# Minibinder design against a HEAT repeat domain-containing protein from Puniceicoccales

The binder covers a mostly helical surface on a HEAT repeat domain-containing protein from Puniceicoccales. A long stretch near the start of the target sequence presents leucines, alanines, threonines and aromatic rings. Later helices add another nonpolar patch, and lysines lie around the margins. The sequence used here may be a single domain of the protein.

Target sequence: MNEFYESAKPILGFLAFALTAFTLFAGWKTMRNIKTIDRKSTEELKTIISDRKKQFTFGAAIEELKKRNEDYSEVLPHLLDMSTSKNKAERLIGWGVLDTNFPEITKEIEFDPMKPSKRALQLLASLKNTEANQSLLDNA

The binder is a 77-residue minibinder with three helices, the third of which supplies most of the starting interface.

Starting design: STYKGIYKGIQKLANKYEDEINKKTDDKEIKSYAEKAVKAIDEIAESPFADSEDALMAAIFHLEYAELILDIVKAAN

Folding the sequences together gives this model.
């Protein structure tokens, strides 16, 4: 009855230690580095939000573009793609950035990025295709 | 700050998972791990390095850890 439960505890203990170590490493690495998103030109920021590979920087780039009263809508297809990813971290980041910056979309969809339903993924995939087509037309 | 909205989402989910865990088990060790994960997320979110990608990933990993604890508790019940 509790065999799975009790055998899981040593694994949970090890994972807690590993997470603590990673968190300390993250703090140390960050203290060595300075991130200066506010020094980038608007053109550089728009390049960032157009590049799916720079997904960890989308939130920062969008926030800075907002401060400058600049358009950031071209990131939307990437956020939708991230929100439908098989990778939990990508879904969390994509949905988090989407919810923060496009609440008109997220308020219409019941979505748990940790455990997404099939219906929610289908709705996001539908929006993703529409936004990708619209972005191509707008940039032509 | 840069990721403040994302951290609020992560914190909300982590608190939900901790509440569910606390309802489903009386085991003090399991509840302690969940509490520590939530506290770690809060500390990262309030830290001077919260705007780094590495800090954000650390918070996400703690959230996944809290979810794992909940899955284990559900399987045990």
């Amino acid at each position: 009855m509790n065999e799975f439960y009790e055998s899981a505890k040593p694994i949970l203990g090890f994972l807690a230690f590993a997470l603590t170590a990673f968190t300390l490493f993250a703090g140390w690495k960050t203290m060595r580095n300075i991130k200066t998103i506010d020094r980038k030109s608007t053109e550089e920021l728009k390049t960032i939000i157009s590049d799916r590979k720079k997904q960890f920087t989308f939130g920062a780039a969008i926030e800075e573009l907002k401060k400058r009263n600049e358009d950031y809508s071209e990131v939307l297809p990437h956020l939708l793609d991230m929100s439908t990813s098989k990778n939990k971290a990508e879904r969390l980041i994509g949905w988090g950035v989407l919810d923060t910056n496009f609440p008109e979309i997220t308020k219409e969809i019941e979505f748990d990025p940790m455990k997404p339903s099939k219906r929610a993924l289908q709705l996001l995939a539908s929006l993703k295709n529409t936004e990708a087509n619209q972005s191509l037309l707008d940039n032509a | 700050s840069t990721y403040k909205g994302i951290y609020k989402g992560i914190q909300k989910l982590a608190n939900k998972y901790e509440d569910e865990i606390n309802k489903k088990t009386d085991d003090k060790e399991i509840k302690s791990y969940a509490e520590k994960a939530v506290k770690a997320i809060d500390e990262i979110a309030e830290s001077p390095f919260a705007d780094s990608e590495d800090a954000l990933m650390a918070a996400i990993f703690h959230l996944e850890y809290a979810e794992l604890i909940l899955d284990i508790v559900k399987a045990a019940n």

All structures here are computed models, so every effect on binding should be read as a prediction and not as a measurement. Each step modifies the best design so far, and edits always refer to binder positions.

## Helix 3 and its neighbors

The first step combines H62→Q with E67→P, and predicted binding is much weaker. In the starting design, binder H62 rests on target L19, while binder E67 forms a salt bridge with target K88 and lies against M114 and K115. The edited binder cannot be placed reliably on the target. Proline removes the charge and lacks the backbone NH that a helix needs, which makes it the likelier cause, although the edits are not tested separately.

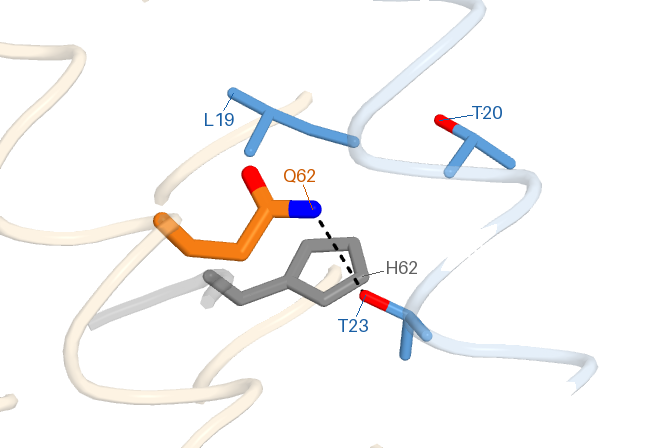
H62→Q is shown near target L19, T20 and T23, with the old side chain in gray, the new one in orange and target residues in blue. Each close-up shows one of several predicted models, with close polar atoms joined by dashes; the discussion ignores those that don't recur across predictions.

The pair E67→Q and I72→N is computed to be unfavorable. Glutamine suits a helix but cannot preserve the salt bridge to target K88. Binder I72 sits among target F4, Y5, A8 and L12, a largely nonpolar cluster that probably offers little to an asparagine amide. The model gives no dependable arrangement for this variant, and either edit could be responsible.

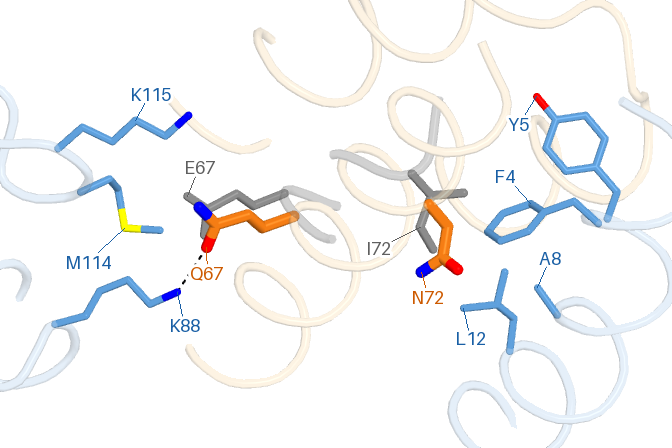
I72→N and E67→Q are shown with target F4, Y5, A8, L12, K88, M114 and K115.

With H62→Y and V73→W, predicted binding is weaker. Both edits enlarge helix 3 side chains, one lying on target L19 and the other only grazing target Y5. The added bulk may be hard to accommodate, but the modeled complex is too uncertain to show where.

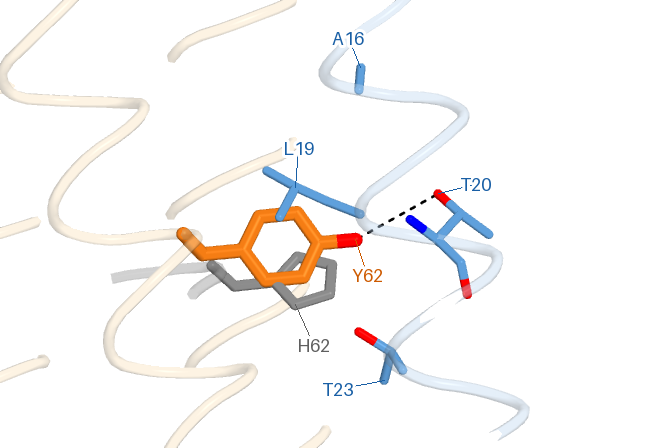
H62→Y is shown beside target A16, L19, T20 and T23.

The next step makes Y33→L, A58→E and Y65→I, a set computed to be strongly unfavorable. Binder Y33, on helix 2, covers target L12, G13 and A16. Binder Y65 spans target L12, L15, A16 and L19 and hydrogen bonds to the L12 backbone, while binder A58 fits against target F22 and T23. No trustworthy placement emerges after the edits. Removing both broad rings and putting a carboxylate beside a phenylalanine could each contribute.

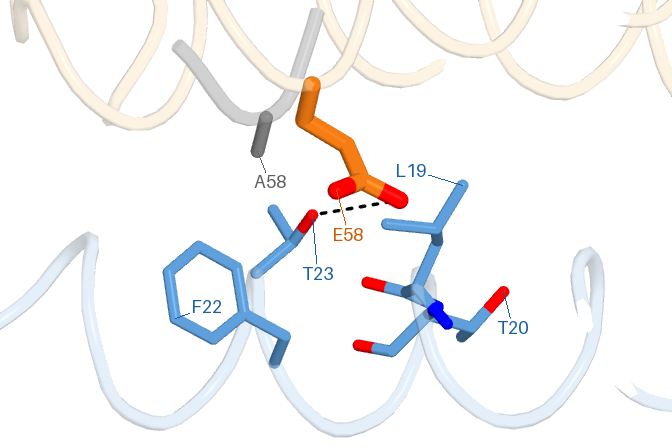
A58→E is shown with target L19, T20, F22 and T23.

E29→P, S52→N and L56→M together give weaker predicted binding. The proline in helix 2 still touches target K9, and the loop asparagine keeps the hydrogen bond to target T30. The methionine in helix 3 retains target I93 and also reaches F56, and binder G5 gains a backbone hydrogen bond to target T100. These contacts do not explain the decline.

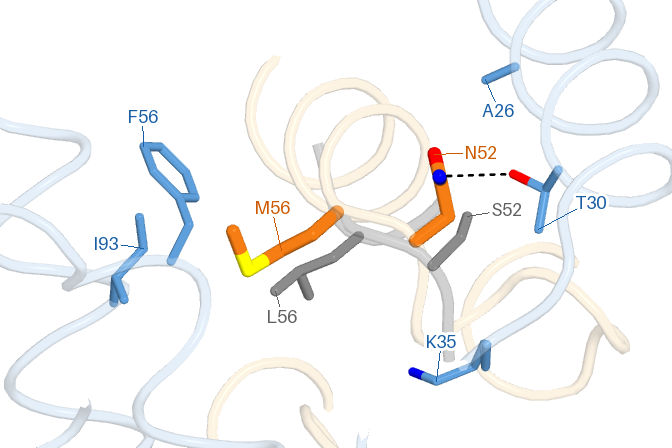
S52→N and L56→M are shown among target A26, T30, K35, F56 and I93.

Combining G5→S with Y65→M is computed to be unfavorable. Binder G5, on helix 1, only brushes target T100, whereas binder Y65 lies across the target surface from L12 to L19. Methionine is nonpolar but has neither the ring nor the hydroxyl of tyrosine. That loss is a plausible cause, though the variant has no reliable pose to inspect. The starting design remains the best design so far.

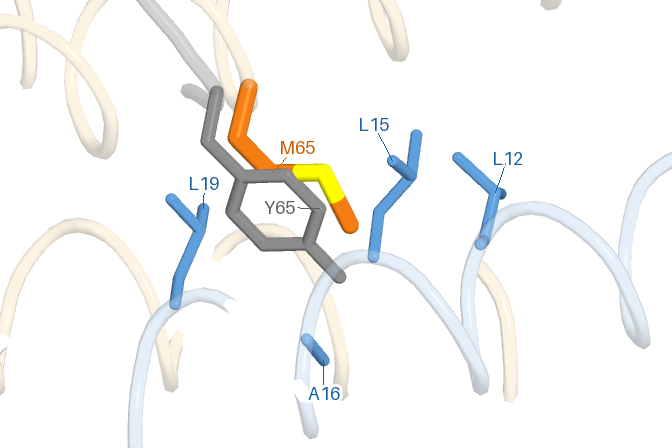
Y65→M is shown against target L12, L15, A16 and L19.

## The tip of helix 1 and the interface margins

Y3→E is made alone, and predicted binding is stronger. The tyrosine hydrogen bonds to the backbone of target F56, while the glutamate merely skims target G59 and A60. Next door, binder T2 leaves target A60, settles against E63 and V97, and gains a further hydrogen bond to E63. Removing the bulky ring may therefore let the tip of helix 1 seat better. The edit is carried forward.

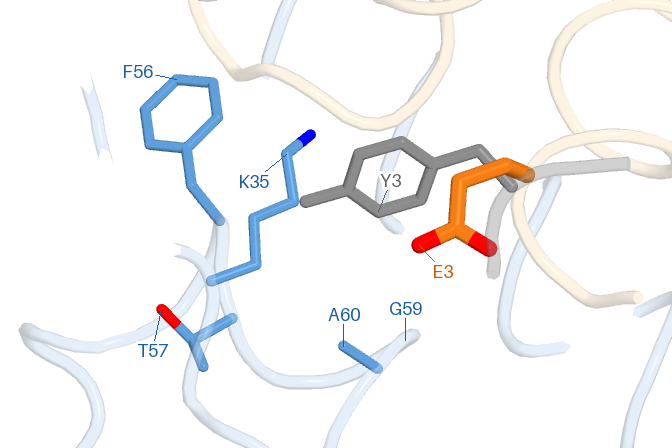
Y3→E is shown near target K35, F56, T57, G59 and A60.

Y33→I leaves predicted binding about the same. In the best design so far, the tyrosine touches target L12 and G13, and isoleucine keeps only L12. A branched hydrocarbon appears to be enough here, with no strict need for a ring or hydroxyl. The edit is not kept.

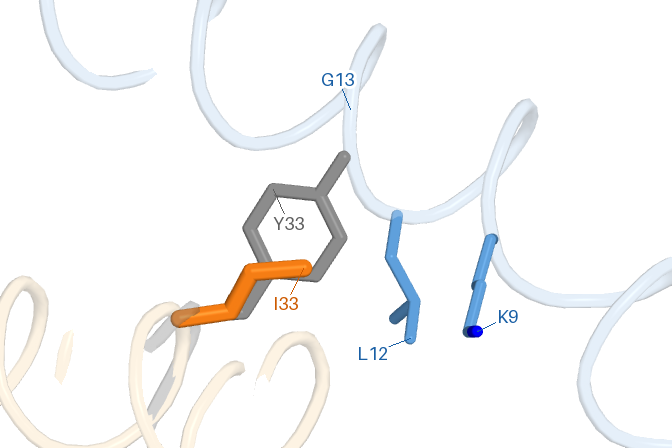
Y33→I is shown with target K9, L12 and G13.

A step with D51→N and D71→E is computed to be unfavorable. In the loop before helix 3, binder D51 forms a salt bridge with target K35, and the neutral asparagine makes no lasting contact. At binder position 71, the longer glutamate turns a marginal contact with target K115 into a salt bridge. The new pairing apparently does not make up for the lost one.

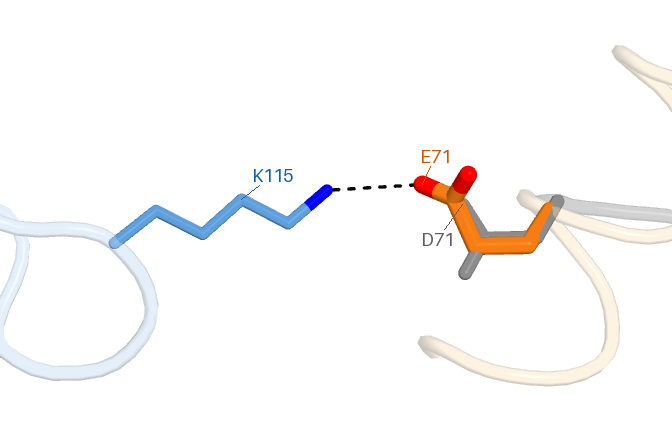
D71→E is shown beside target K115.

After D27→R, predicted binding is essentially unchanged. This loop aspartate rests on target Y5 and pairs with K9, but it also sits near the negative charge of target E6. Arginine keeps the Y5 contact and hydrogen bonds to target N2 instead. Meanwhile, binder T25 lets go of target Y5, and binder I30 of target K9. Gains and losses seem to balance, and the aspartate stays.

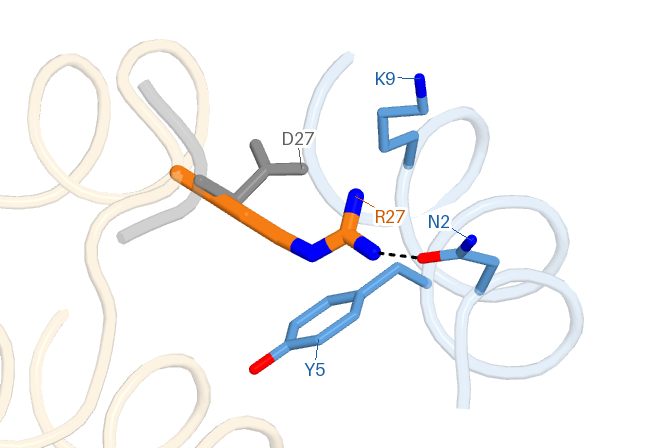
D27→R is shown with target N2, Y5 and K9.

## Where helices 1 and 3 meet the target

I60→Q is computed to be strongly unfavorable. Binder I60, in helix 3, nestles against target A89, L92 and I93, and with glutamine there the model finds no convincing way to dock the binder. Because this edit stands alone, the effect belongs to position 60. The likely reason is that an amide gives up its contact with water and finds no hydrogen bonding partner among these side chains.

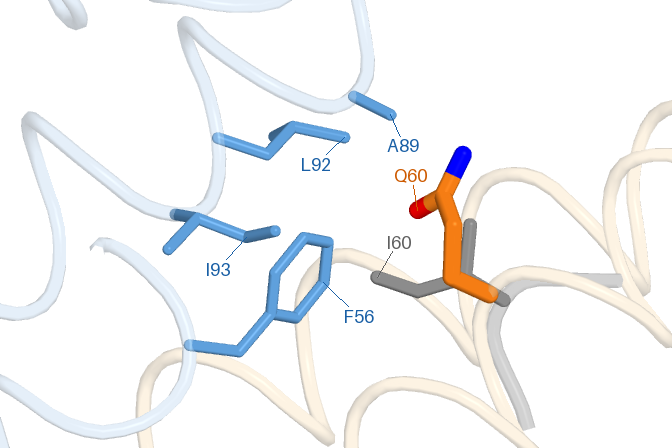
I60→Q is shown among target F56, A89, L92 and I93.

Predicted binding is much weaker with T2→N, E53→F and A58→Q. At binder position 2, asparagine keeps a hydrogen bond to target N101, bonds to the G59 backbone and touches I62, but it loses the threonine's hold on target E63 and V97. Binder F53 lies on target F56, as the glutamate does. Binder Q58 stays against target F22 and T23 and adds a hydrogen bond to T23, yet binder M57 separates from target F56 and binder F61 from target F22. Larger side chains may be lifting helix 3, although no single edit can be blamed.

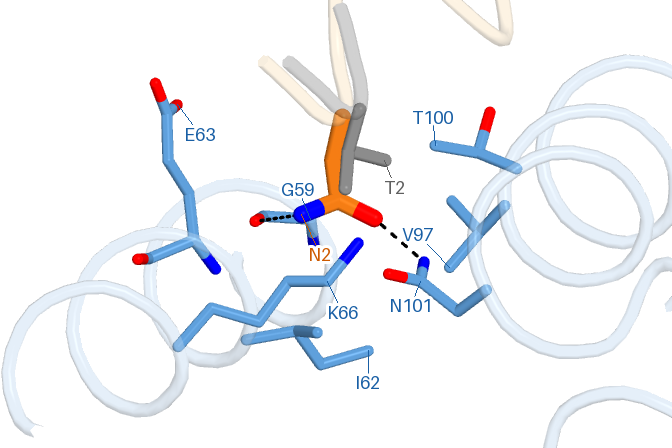
T2→N is shown with target G59, I62, E63, V97 and N101.

G9→L and A76→K come next, and predicted binding is much stronger. Binder G9 has no stable contact, whereas leucine reaches target L92, and binder I10 joins it there. Leucine also favors a helix more than glycine does, so it may both steady helix 1 and extend the nonpolar interface. At the end of helix 3, lysine keeps the alanine's contact with target Y5 but not F4, and binder D27 replaces T25 as the hydrogen bonding partner of target Y5. The new packing is an appealing explanation, but it is not isolated. Both edits are carried forward.

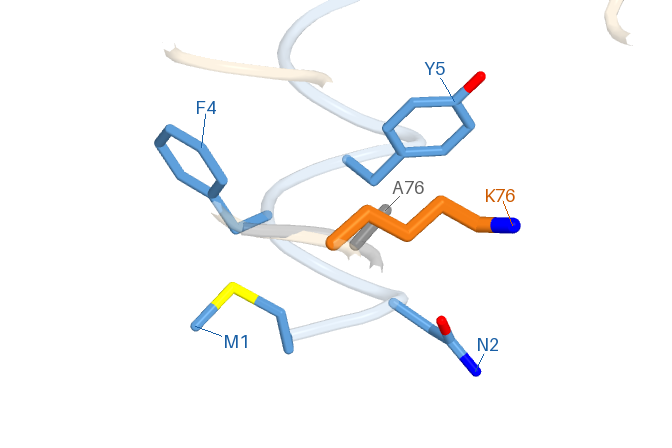
A76→K is shown near target M1, N2, F4 and Y5.

L13→Q with the reversion K76→A is computed to be unfavorable. Binder L13 lightly touches target L92 and the loop from D112 to M114. Glutamine settles onto target M114, while binder E67 loses both that residue and its salt bridge to target K115. Alanine at position 76 regains target F4. The cost could come from disturbing binder E67 or from removing the lysine, so the value of binder K76 remains unresolved.

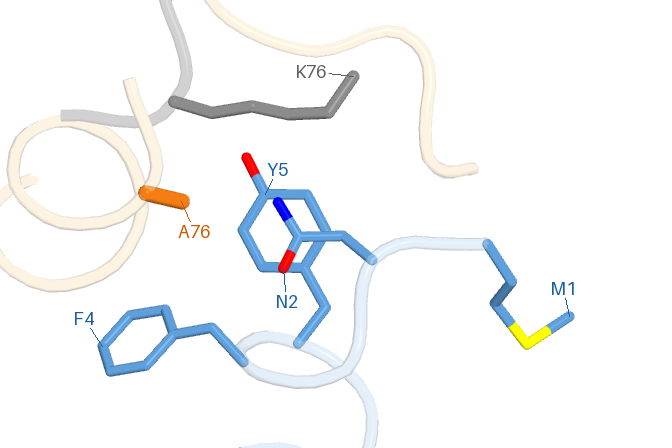
K76→A is shown with target M1, N2, F4 and Y5.

The combination of D54→F, I60→V and H62→Y is computed to be favorable. Binder F54 gives up a salt bridge to target K29 but stays against A26 and K29, where its ring can cover the lysine's hydrocarbon stem. Binder V60 keeps target L92 and loses A89 and I93, but unlike the earlier glutamine it remains nonpolar. Binder Y62 still lies on target L19 and adds a hydrogen bond to the T20 backbone. Nearby, binder K36 now reaches target A16 and T20, while binder A58 loses target T23.

All three edits are kept, with their individual shares unknown. H62→Y also appears in the unfavorable pair with V73→W, which shows why a group's outcome cannot be assigned to each member.

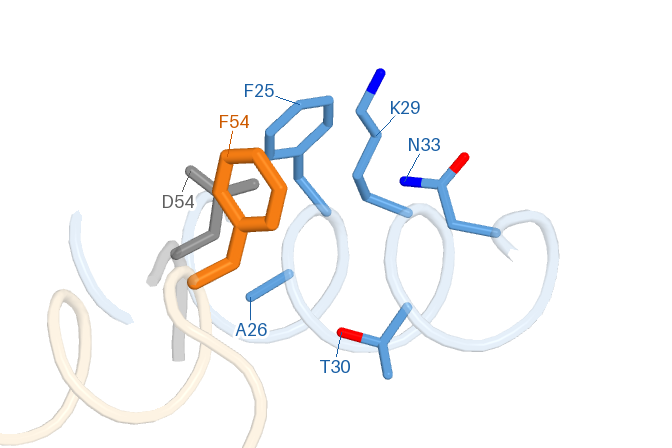
D54→F is shown beside target F25, A26, K29, T30 and N33.

With I6→Y, predicted binding is much weaker. Binder I6 fits against target G96 and V97, where the glycine allows a close approach. Tyrosine lies against target G59 and A60 instead. Binder S1 loses target E63, and binder T2 loses target G59 and its backbone hydrogen bond to E63. The ring is probably too large for the original site and displaces the helix tip, a cost that new contacts from binder G5, L9 and V60 do not repay.

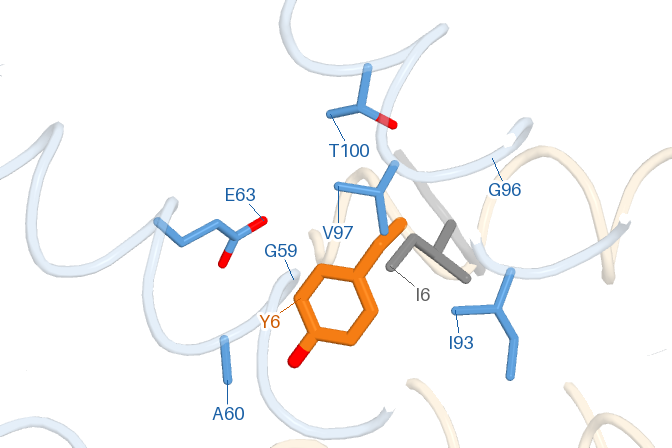
I6→Y is shown among target G59, A60, E63, G96 and V97.

## Along the target's N-terminal stretch

Y33→E is computed to be strongly unfavorable. The glutamate abandons target L12, G13 and A16 and touches Y5 instead. Binder E29 ends up near target E6 and binder K74 near target K115, both like-charge pairings, and the tip of helix 1 loses contacts as well. Since isoleucine is tolerated here in an earlier step, the likely problem is a charge replacing nonpolar cover, more than the loss of the ring itself.

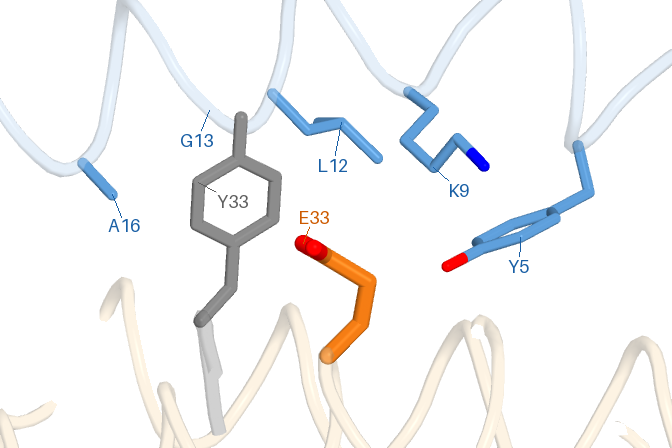
Y33→E is shown with target Y5, K9, L12, G13 and A16.

F49→Y together with the reversion Y62→H is computed to be roughly neutral. The loop tyrosine keeps target T30 and trades M31 for G27. Histidine stays on target L19 and hydrogen bonds to T23 in place of the T20 backbone, while binder K36 loses target A16 and T20. Either ring may serve at binder position 62, unless the edits offset each other. Neither edit is kept.

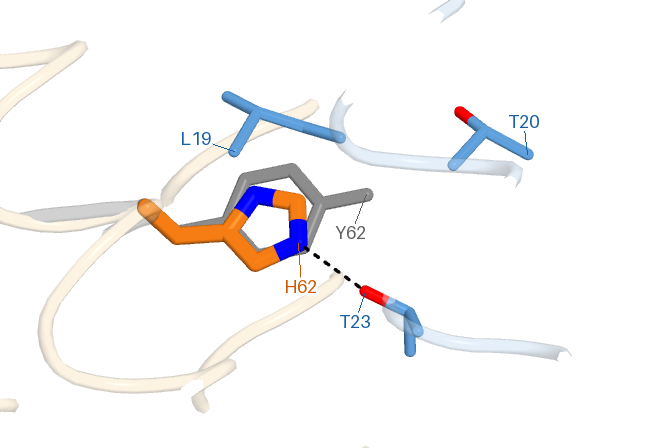
Y62→H is shown beside target L19, T20 and T23.

## The interface as a whole

The best design overall carries Y3→E, G9→L, D54→F, I60→V, H62→Y and A76→K. Its predicted binding is much stronger than that of the starting design, and its interface is modeled with confidence.

Final design: STEKGIYKLIQKLANKYEDEINKKTDDKEIKSYAEKAVKAIDEIAESPFADSEFALMAAVFYLEYAELILDIVKAKN

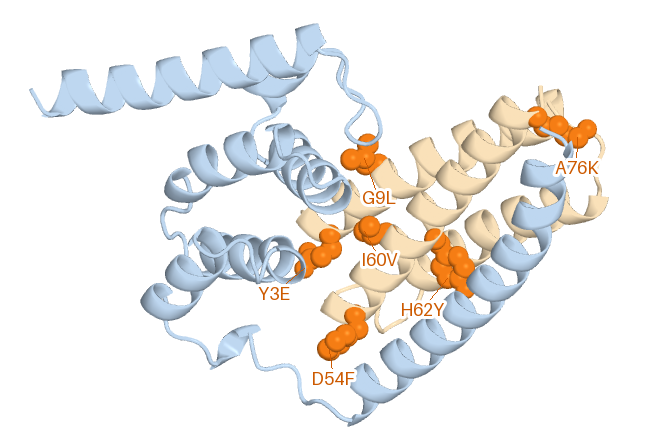
The final complex is shown with the target in pale blue, the binder in pale orange and the side chains that differ from the start as orange spheres.

The predictions favor nonpolar cover over both main patches of the target. Along the stretch from target F4 to F22, this comes chiefly from binder Y33, F61, Y62, Y65 and I72. Position 33 accepts tyrosine or isoleucine, and position 62 appears to accept tyrosine or histidine. Keeping binder Y65, I72 and the small A58 is also favored, although the evidence comes from grouped edits. Around target L92, I93, G96 and V97, the preferred binder side chains are aliphatic: isoleucine at 6, probably leucine at 9, and isoleucine or valine at 60.

At the margins, the favored designs keep binder T2 hydrogen bonded to target E63 and N101, binder D51 paired with target K35, and binder E67 paired with target K88 and K115. Glutamate is preferred over tyrosine at binder position 3, while position 27 tolerates aspartate or arginine.

The predictions argue against a polar side chain such as glutamine at binder position 60, a negative charge at 33, a bulky ring at 6 and, less directly, proline within helix 3. Added hydrogen bonds and salt bridges also turn up in variants with weaker predicted binding, so each should be weighed against the packing and charge pairs lost alongside it.